Side-chain choices in a minibinder against a ribonuclease P protein

An arginine on a target helix, right beside a phenylalanine, was the landmark of this site: side chains from two binder helices gathered around it. The target was the protein component of ribonuclease P from a Clostridiaceae bacterium, and the binder was a 92-residue minibinder. All structures and binding outcomes here were computed predictions, and nothing was measured experimentally.

Target sequence: MTKTVALKKNYEFSRVFRRGKQLRAKTVSLCYYRNSYGINRLGVTTPRKVGGAVVRNRLKRLLRESYREYRDDLEPGWDIVLLAKRGQDMPTYHEIHRDLGILLNRAGLLRQKSQGKS

Starting binder: MEAKTAEEAFAYMYEFVMENKDEIPEELIEWYKDSYEDVKKSKKGKGRKEILKKYADESLNGFLFLMELVEVPDPEEIVKELKEVLEKEINQ

Predicted structure:
């Protein structure tokens, strides 16, 4: 049974932003900070500028869906905050998913699938 | 940047946050508000230095990120100037 733990409190998000490392792509910023819990915890957020509540909720859903597709491949023990960005156009799910993968890989958070070359 | 004291440095960061609150993560607003208020209320001497040590590094790291999000030019130079102001008062 897979359990997903969310960051809930503002100070948990704030701590990742203040203490963590940050990487940016076109549609997503990735912030991450090592925790002591042995599991990953996810926060998603958007700036108010990206749009009204409908737009912000859609972006948050796209971030959570994209994260879910990488979740089983992540190194454990990280608090992770994803911030959606919007230029002139609403980003597509594909763009967010691609950018997230690039950032997770550059952060060293994707486990190398260690395949025995037997 | 015109800040010459620690209180002015924290005011600068808080004012930036409030001027740009629509472009930054809301979750950081409380930190910059609280840090500025604590510095402003602190008494000269040992108590102020302890409060500055509590807030300075994390505020500067977070502020660099915020300025990058807003696309401020040369954000590292601004952080360097703020850091120099804070370290001068911490070390006096």
């Amino acid at each position: 049974m897979t359990k997903t733990v969310a960051l809930k409190k503002n100070y948990e998000f704030s701590r990742v932003f203040r203490r963590g490392k940050q990487l940016r792509a076109k549609t997503v910023s990735l912030c991450y900070y090592r925790n002591s819990y042995g599991i990953n915890r996810l926060g998603v957020t958007t700036p108010r500028k990206v749009g009204g509540a409908v737009v912000r909720n859609r972006l948050k859903r796209l971030l959570r869906e994209s994260y879910r597709e990488y979740r089983d491949d992540l190194e454990p023990g990280w608090d992770i905050v994803l911030l959606a960005k919007r230029g002139q156009d609403m980003p597509t799910y594909h763009e967010i998913h691609r950018d997230l993968g690039i950032l997770l890989n550059r952060a060293g958070l994707l486990r190398q699938k260690s395949q025995g070359k037997s | 940047m015109e800040a010459k004291t620690a209180e002015e440095a924290f005011a600068y960061m808080y004012e930036f946050v409030m001027e740009n609150k629509d472009e930054i993560p809301e979750e950081l607003i409380e930190w910059y508000k609280d840090s500025y208020e604590d510095v402003k209320k602190s008494k000269k001497g040992k108590g102020r230095k302890e409060i500055l040590k509590k807030y300075a590094d994390e505020s500067l790291n977070g502020f660099l990120f915020l300025m990058e999000l807003v696309e401020v030019p040369d954000p590292e130079e601004i952080v360097k100037e703020l850091k120099e102001v804070l370290e001068k008062e911490i070390n006096q």

That arginine was target Arg18, flanked by Phe17 and Arg19. Binder helices 2 and 3 lay against this patch, while the end of helix 1 met target Arg48 and Lys49. Each variant was made from, and compared with, the best design so far, called the reference. All replacements were in the binder.

The variant p.Glu58Asp, in helix 3, ranked lower than the reference. Glu58 had formed salt bridges with target Arg18 and Arg19 and rested against both. Aspartate kept the bridges but lost the packing on Arg19, suggesting that the longer acid fitted these arginines more comfortably.

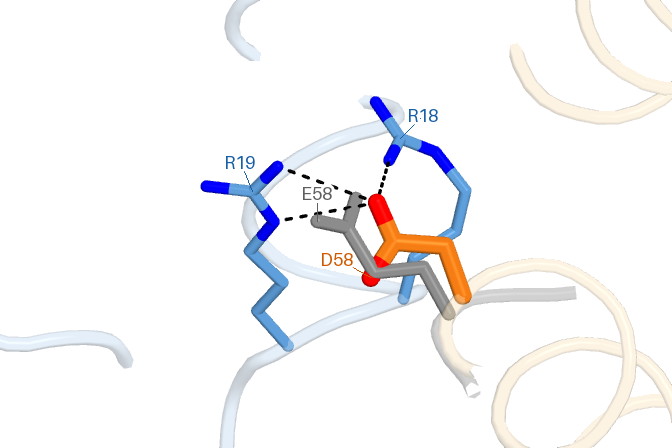
Binder p.Glu58Asp beside target Arg18 and Arg19, with the old side chain gray, the new one orange and target residues blue. Throughout, dashed lines are the polar contacts of just the one model drawn; the text follows the consensus of the predictions, so the two can differ.

Combining p.Glu30Ala in helix 2 with p.Glu68Gly in helix 3 was expected to give a much weaker binder. Glu30 had only grazed target Asn10, and Glu68 had made a backbone hydrogen bond to target Arg24. The variant could not be placed reliably on the target. Glycine may have loosened helix 3, but neither replacement was isolated.

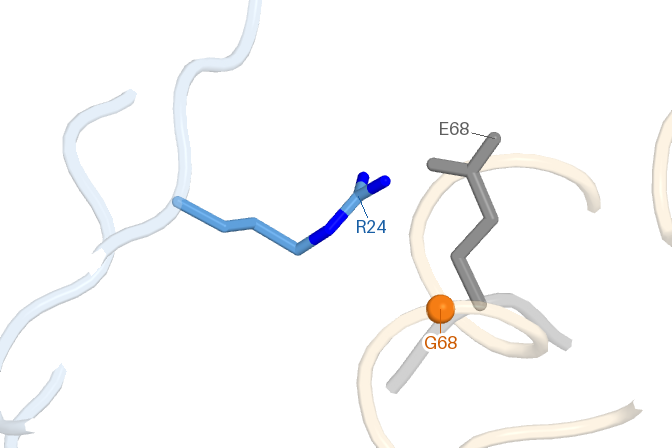
Binder p.Glu68Gly with target Arg24.

With p.Asn61Leu in helix 3, the design ranked lower. Asn61 had touched target Arg18 and hydrogen-bonded to its backbone. Leucine lay against both Arg18 and Arg19, but its side chain cannot make that bond, and the added packing apparently did not compensate.

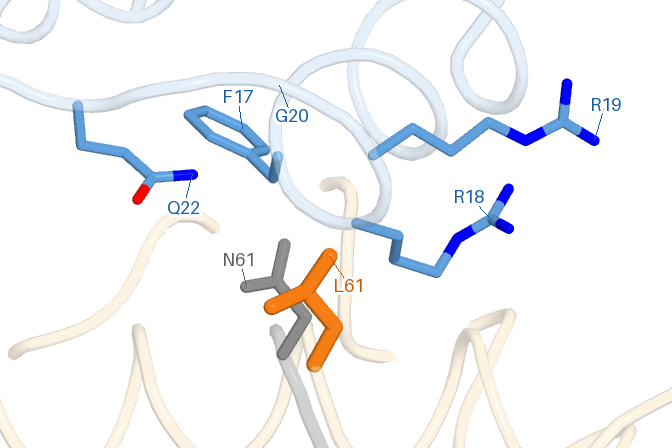
Binder p.Asn61Leu among target Phe17, Arg18, Arg19, Gly20 and Gln22.

The single replacement p.Glu30Leu ranked far lower. No dependable bound arrangement emerged, and the glutamate's marginal contact with target Asn10 did not explain so large a drop. Both variants lacking Glu30 fared badly, so its negative charge may have mattered near this basic surface.

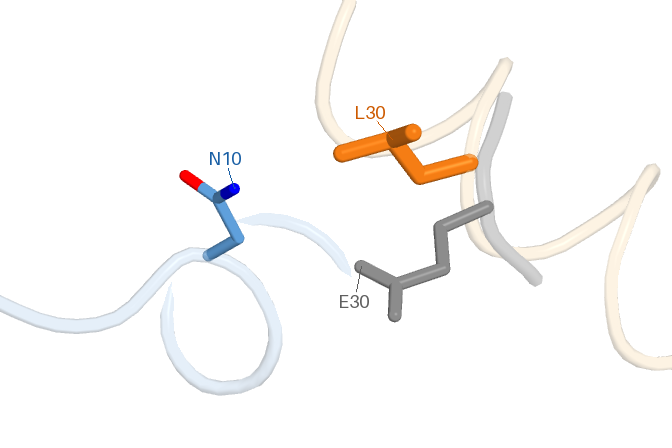
Binder p.Glu30Leu with target Asn10.

A charge reversal, p.Glu58Arg, was expected to make a far weaker binder. It put a positive side chain where glutamate had paired with target Arg18 and Arg19. Repulsion was the likely cause, though the modelled complex was too uncertain to show new contacts.

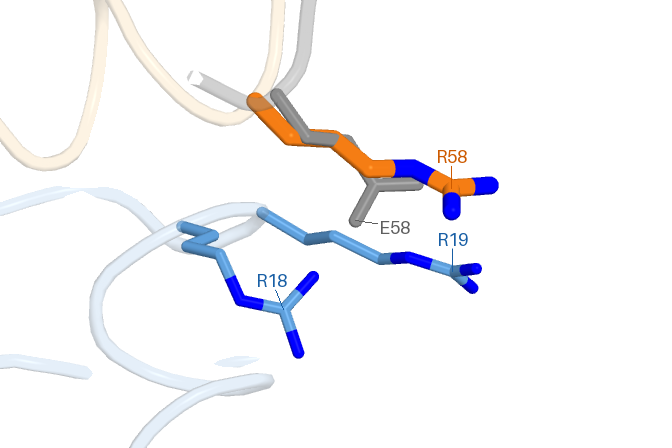
Binder p.Glu58Arg with target Arg18 and Arg19.

The pair p.Leu28Phe in helix 2 and p.Phe65Leu in helix 3 ranked below the reference. Position 28 kept target Ser14 and Phe17 but traded Arg18 for Phe13. The smaller Leu65 still met target Phe17 and Gln22 but no longer reached Cys31, and binder Pro25 shifted from target Phe17 to Thr45. Redistributing bulk around Phe17 seemed to worsen the fit, with either replacement possibly responsible.

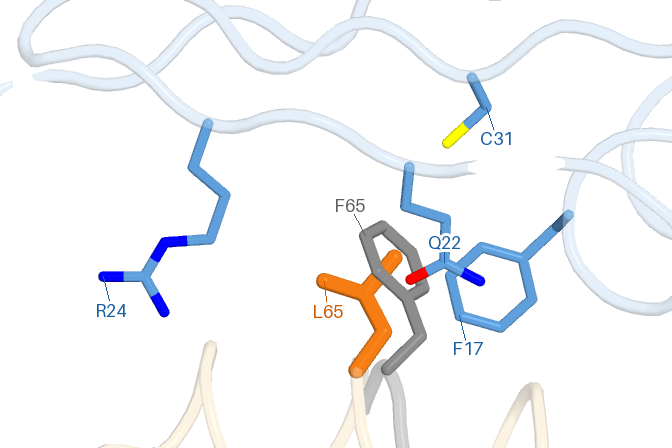
Binder p.Phe65Leu with target Phe17, Gln22, Arg24 and Cys31.

A weaker binder was predicted when p.Glu23Tyr, in helix 1, accompanied p.Glu58Asp. Tyrosine stayed against target Lys49 but gave up the salt bridge. Asp58 this time retained both packing and bridges with target Arg18 and Arg19, so lost Arg19 packing was not a general explanation for the aspartate variants. Since Asp58 had ranked lower alone, the tyrosine's share was unclear.

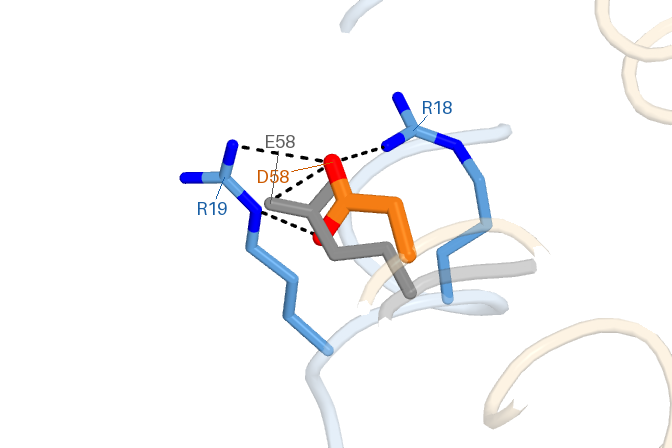
Binder p.Glu58Asp in the double variant, with target Arg18 and Arg19.

Together, p.Gly62Ala and p.Glu68Lys in helix 3 ranked higher, and this variant became the reference. Gly62 had scarcely reached target Phe17 and Arg18, whereas alanine's methyl group settled against Arg18. Lys68 lay along target Arg24 in place of the earlier backbone hydrogen bond. Binder Phe65 also picked up target Arg24 and Ser29, and binder Asn61 bonded to the backbone of target Phe17. Closer packing and alanine's preference for helices were plausible reasons, but the credit belonged to the pair.

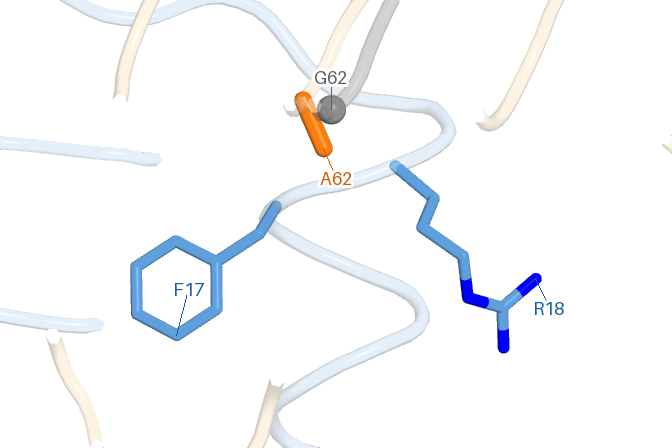
Binder p.Gly62Ala with target Phe17 and Arg18.

The variant p.Phe65Asp ranked far below this new reference. The ring had spanned target Phe17, Gln22, Arg24, Ser29 and Cys31, and without it no trustworthy complex was obtained. A short, charged aspartate probably could not cover that surface and would be costly to bury, even near an arginine.

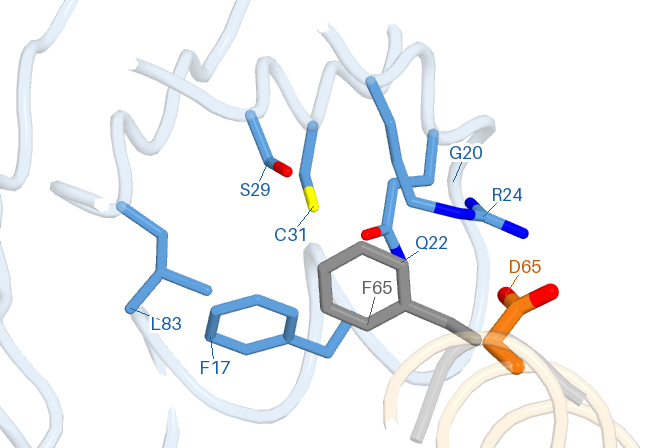
Binder p.Phe65Asp with surrounding target residues, including Phe17, Gln22, Arg24, Ser29 and Cys31.

Introducing p.Ile24Thr in the loop after helix 1 and p.Glu27Arg in helix 2 gave what was expected to be a much weaker binder. Ile24 had just brushed target Pro47, while Glu27 had touched target Asn10 and Phe13 and hydrogen-bonded to Thr45. The variant's placement was uncertain. Arginine may have been too long or too positive there, or threonine may have unsettled the loop.

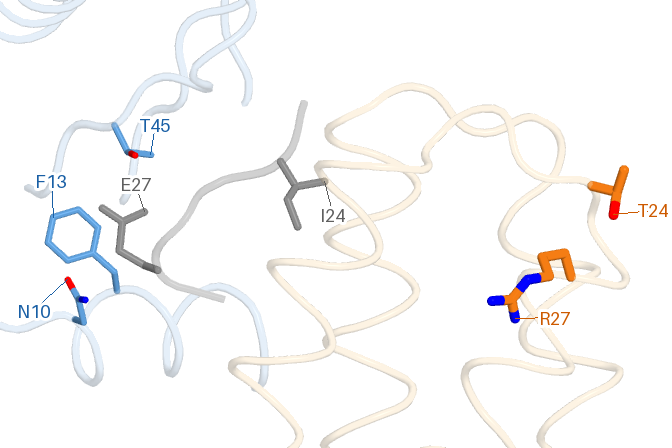
Binder p.Glu27Arg and p.Ile24Thr, overlaid on the earlier design's pose, with target Asn10, Phe13 and Thr45.

On its own, p.Glu27Val ranked about level with the reference and was not kept. Valine lost the hydrogen bond to target Thr45, held on to Asn10 and Phe13, and added Ser14 and Phe17. Extra nonpolar contact seemed to offset the missing polar one, so an acid was not essential here.

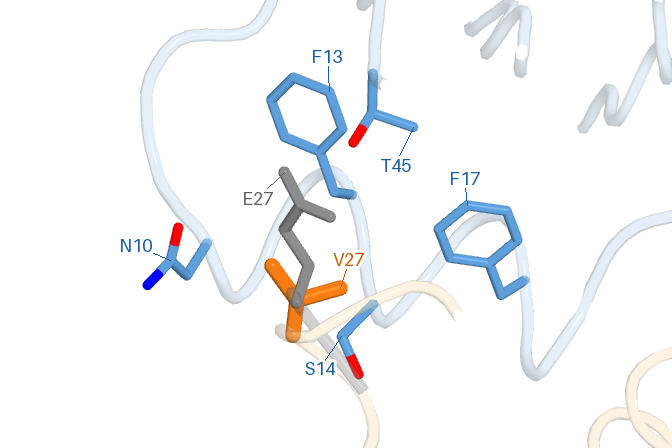
Binder p.Glu27Val with target Asn10, Phe13, Ser14, Phe17 and Thr45.

The variant carrying p.Asp22Tyr in helix 1 and p.Ile29Phe in helix 2 was expected to be a stronger binder, and both replacements were carried forward. Tyr22 preserved the backbone-to-backbone hydrogen bonds with target Arg48 and Lys49 and added packing against Arg48, a common partnership for aromatic rings. Position 29 had no persistent target contact before or after. It might have helped within the binder's fold, and the two effects could not be separated.

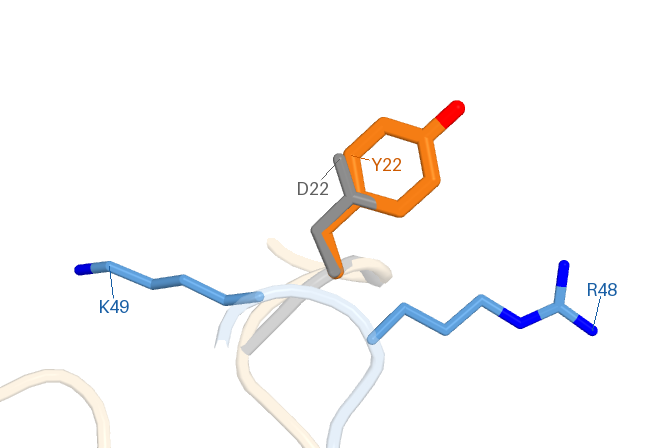
Binder p.Asp22Tyr with target Arg48 and Lys49.

Pairing p.Leu28Phe with p.Leu69Met in helix 3 sent the design far lower in rank. Leu28 had contacted target Ser14, Phe17 and Arg18, but phenylalanine reached only Phe17. Methionine touched target Leu83 just as leucine had. Elsewhere, binder Glu23 lost its salt bridge to target Lys49 and binder Pro25 again left Phe17. This pointed to an oversized ring at position 28, without excluding a cost from methionine.

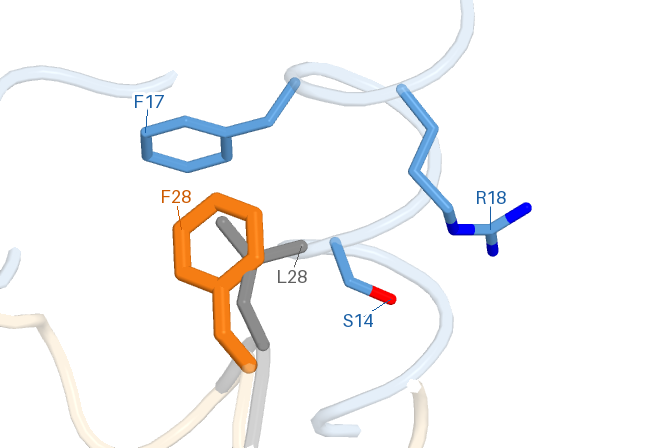
Binder p.Leu28Phe with target Ser14, Phe17 and Arg18.

With p.Glu15Lys in helix 1, the design ranked far higher and became the reference. Neither side chain made lasting contact with the target, so the interface did not explain the gain. Lysine may have improved the charge balance within the acidic binder, but that was conjecture.

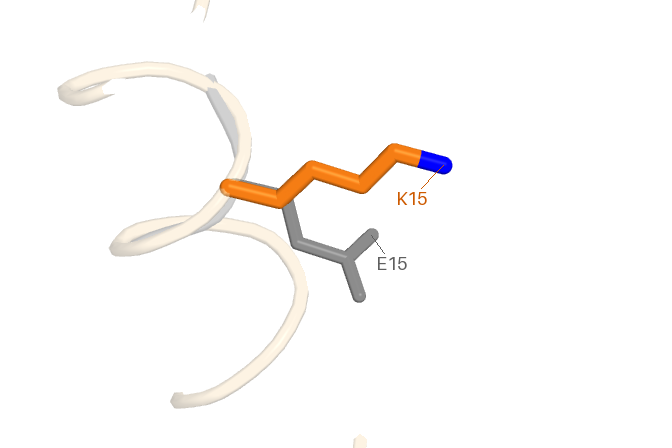
Binder p.Glu15Lys, with no target residue near enough to draw.

The replacement p.Glu23Gln left the ranking essentially unchanged, and the reference stayed. Glutamine still rested on target Lys49 but could not form the salt bridge. That charge pair therefore appeared dispensable when a polar side chain of similar length remained.

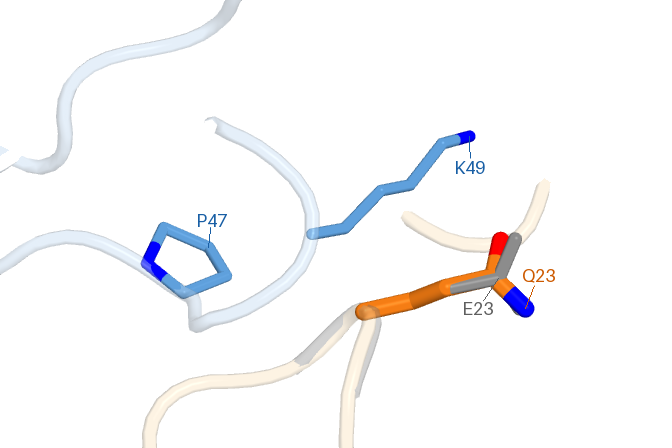
Binder p.Glu23Gln with target Pro47 and Lys49.

Making p.Leu28Phe and p.Trp31Leu together in helix 2 was expected to yield a far weaker binder. Leu28 had fitted against target Ser14, Phe17 and Arg18, and Trp31 against Arg18, while the variant had no reliably predicted position. Crowding at 28 and removal of an aromatic face from the arginine could both have contributed.

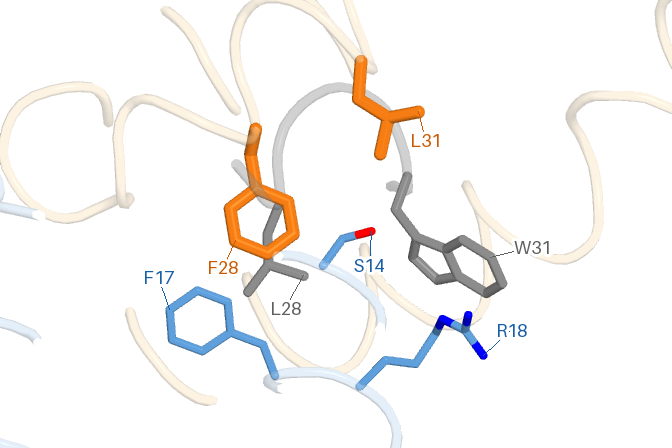
Binder p.Leu28Phe and p.Trp31Leu with target Ser14, Phe17 and Arg18.

The best design overall carried p.Glu15Lys, p.Asp22Tyr, p.Ile29Phe, p.Gly62Ala and p.Glu68Lys. It ranked far higher than the start, and its interface was predicted with confidence.

Final binder: MEAKTAEEAFAYMYKFVMENKYEIPEELFEWYKDSYEDVKKSKKGKGRKEILKKYADESLNAFLFLMKLVEVPDPEEIVKELKEVLEKEINQ

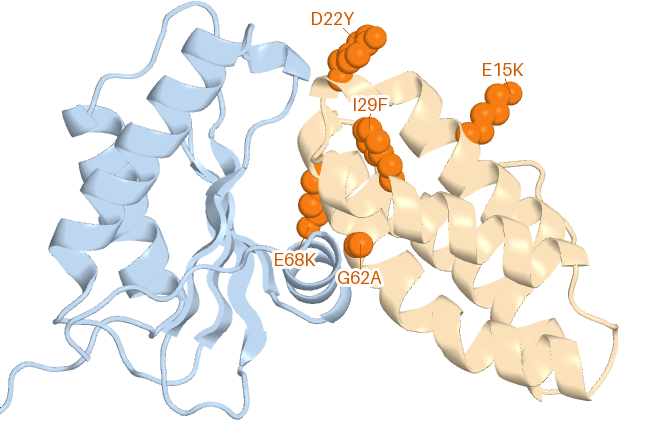
The whole final complex, with the target pale blue, the binder pale orange and side chains that differ from the start as orange spheres.

Against this target, the predictions favored a binder that surrounded target Phe17, Arg18 and Arg19 with well-sized side chains. On the binder, that meant a long acid at 58, a hydrogen-bonding asparagine at 61, a broad aromatic ring at 65, and leucine at 28 alongside tryptophan at 31. Ala62 with Lys68, and Tyr22 with Phe29, were favored as pairs, adding packing on target Arg18, Arg24 and Arg48. Lys15 and Glu30 were preferred despite little or no direct contact, while position 23 accepted glutamine and position 27 accepted valine.

The predictions disfavored shortening or reversing the acid at binder position 58, leucine at 30 or 61, and aspartate at 65. Every combination containing Phe28 also ranked lower, as did those containing Tyr23, Arg27 or Gly68, although none of these was tested alone.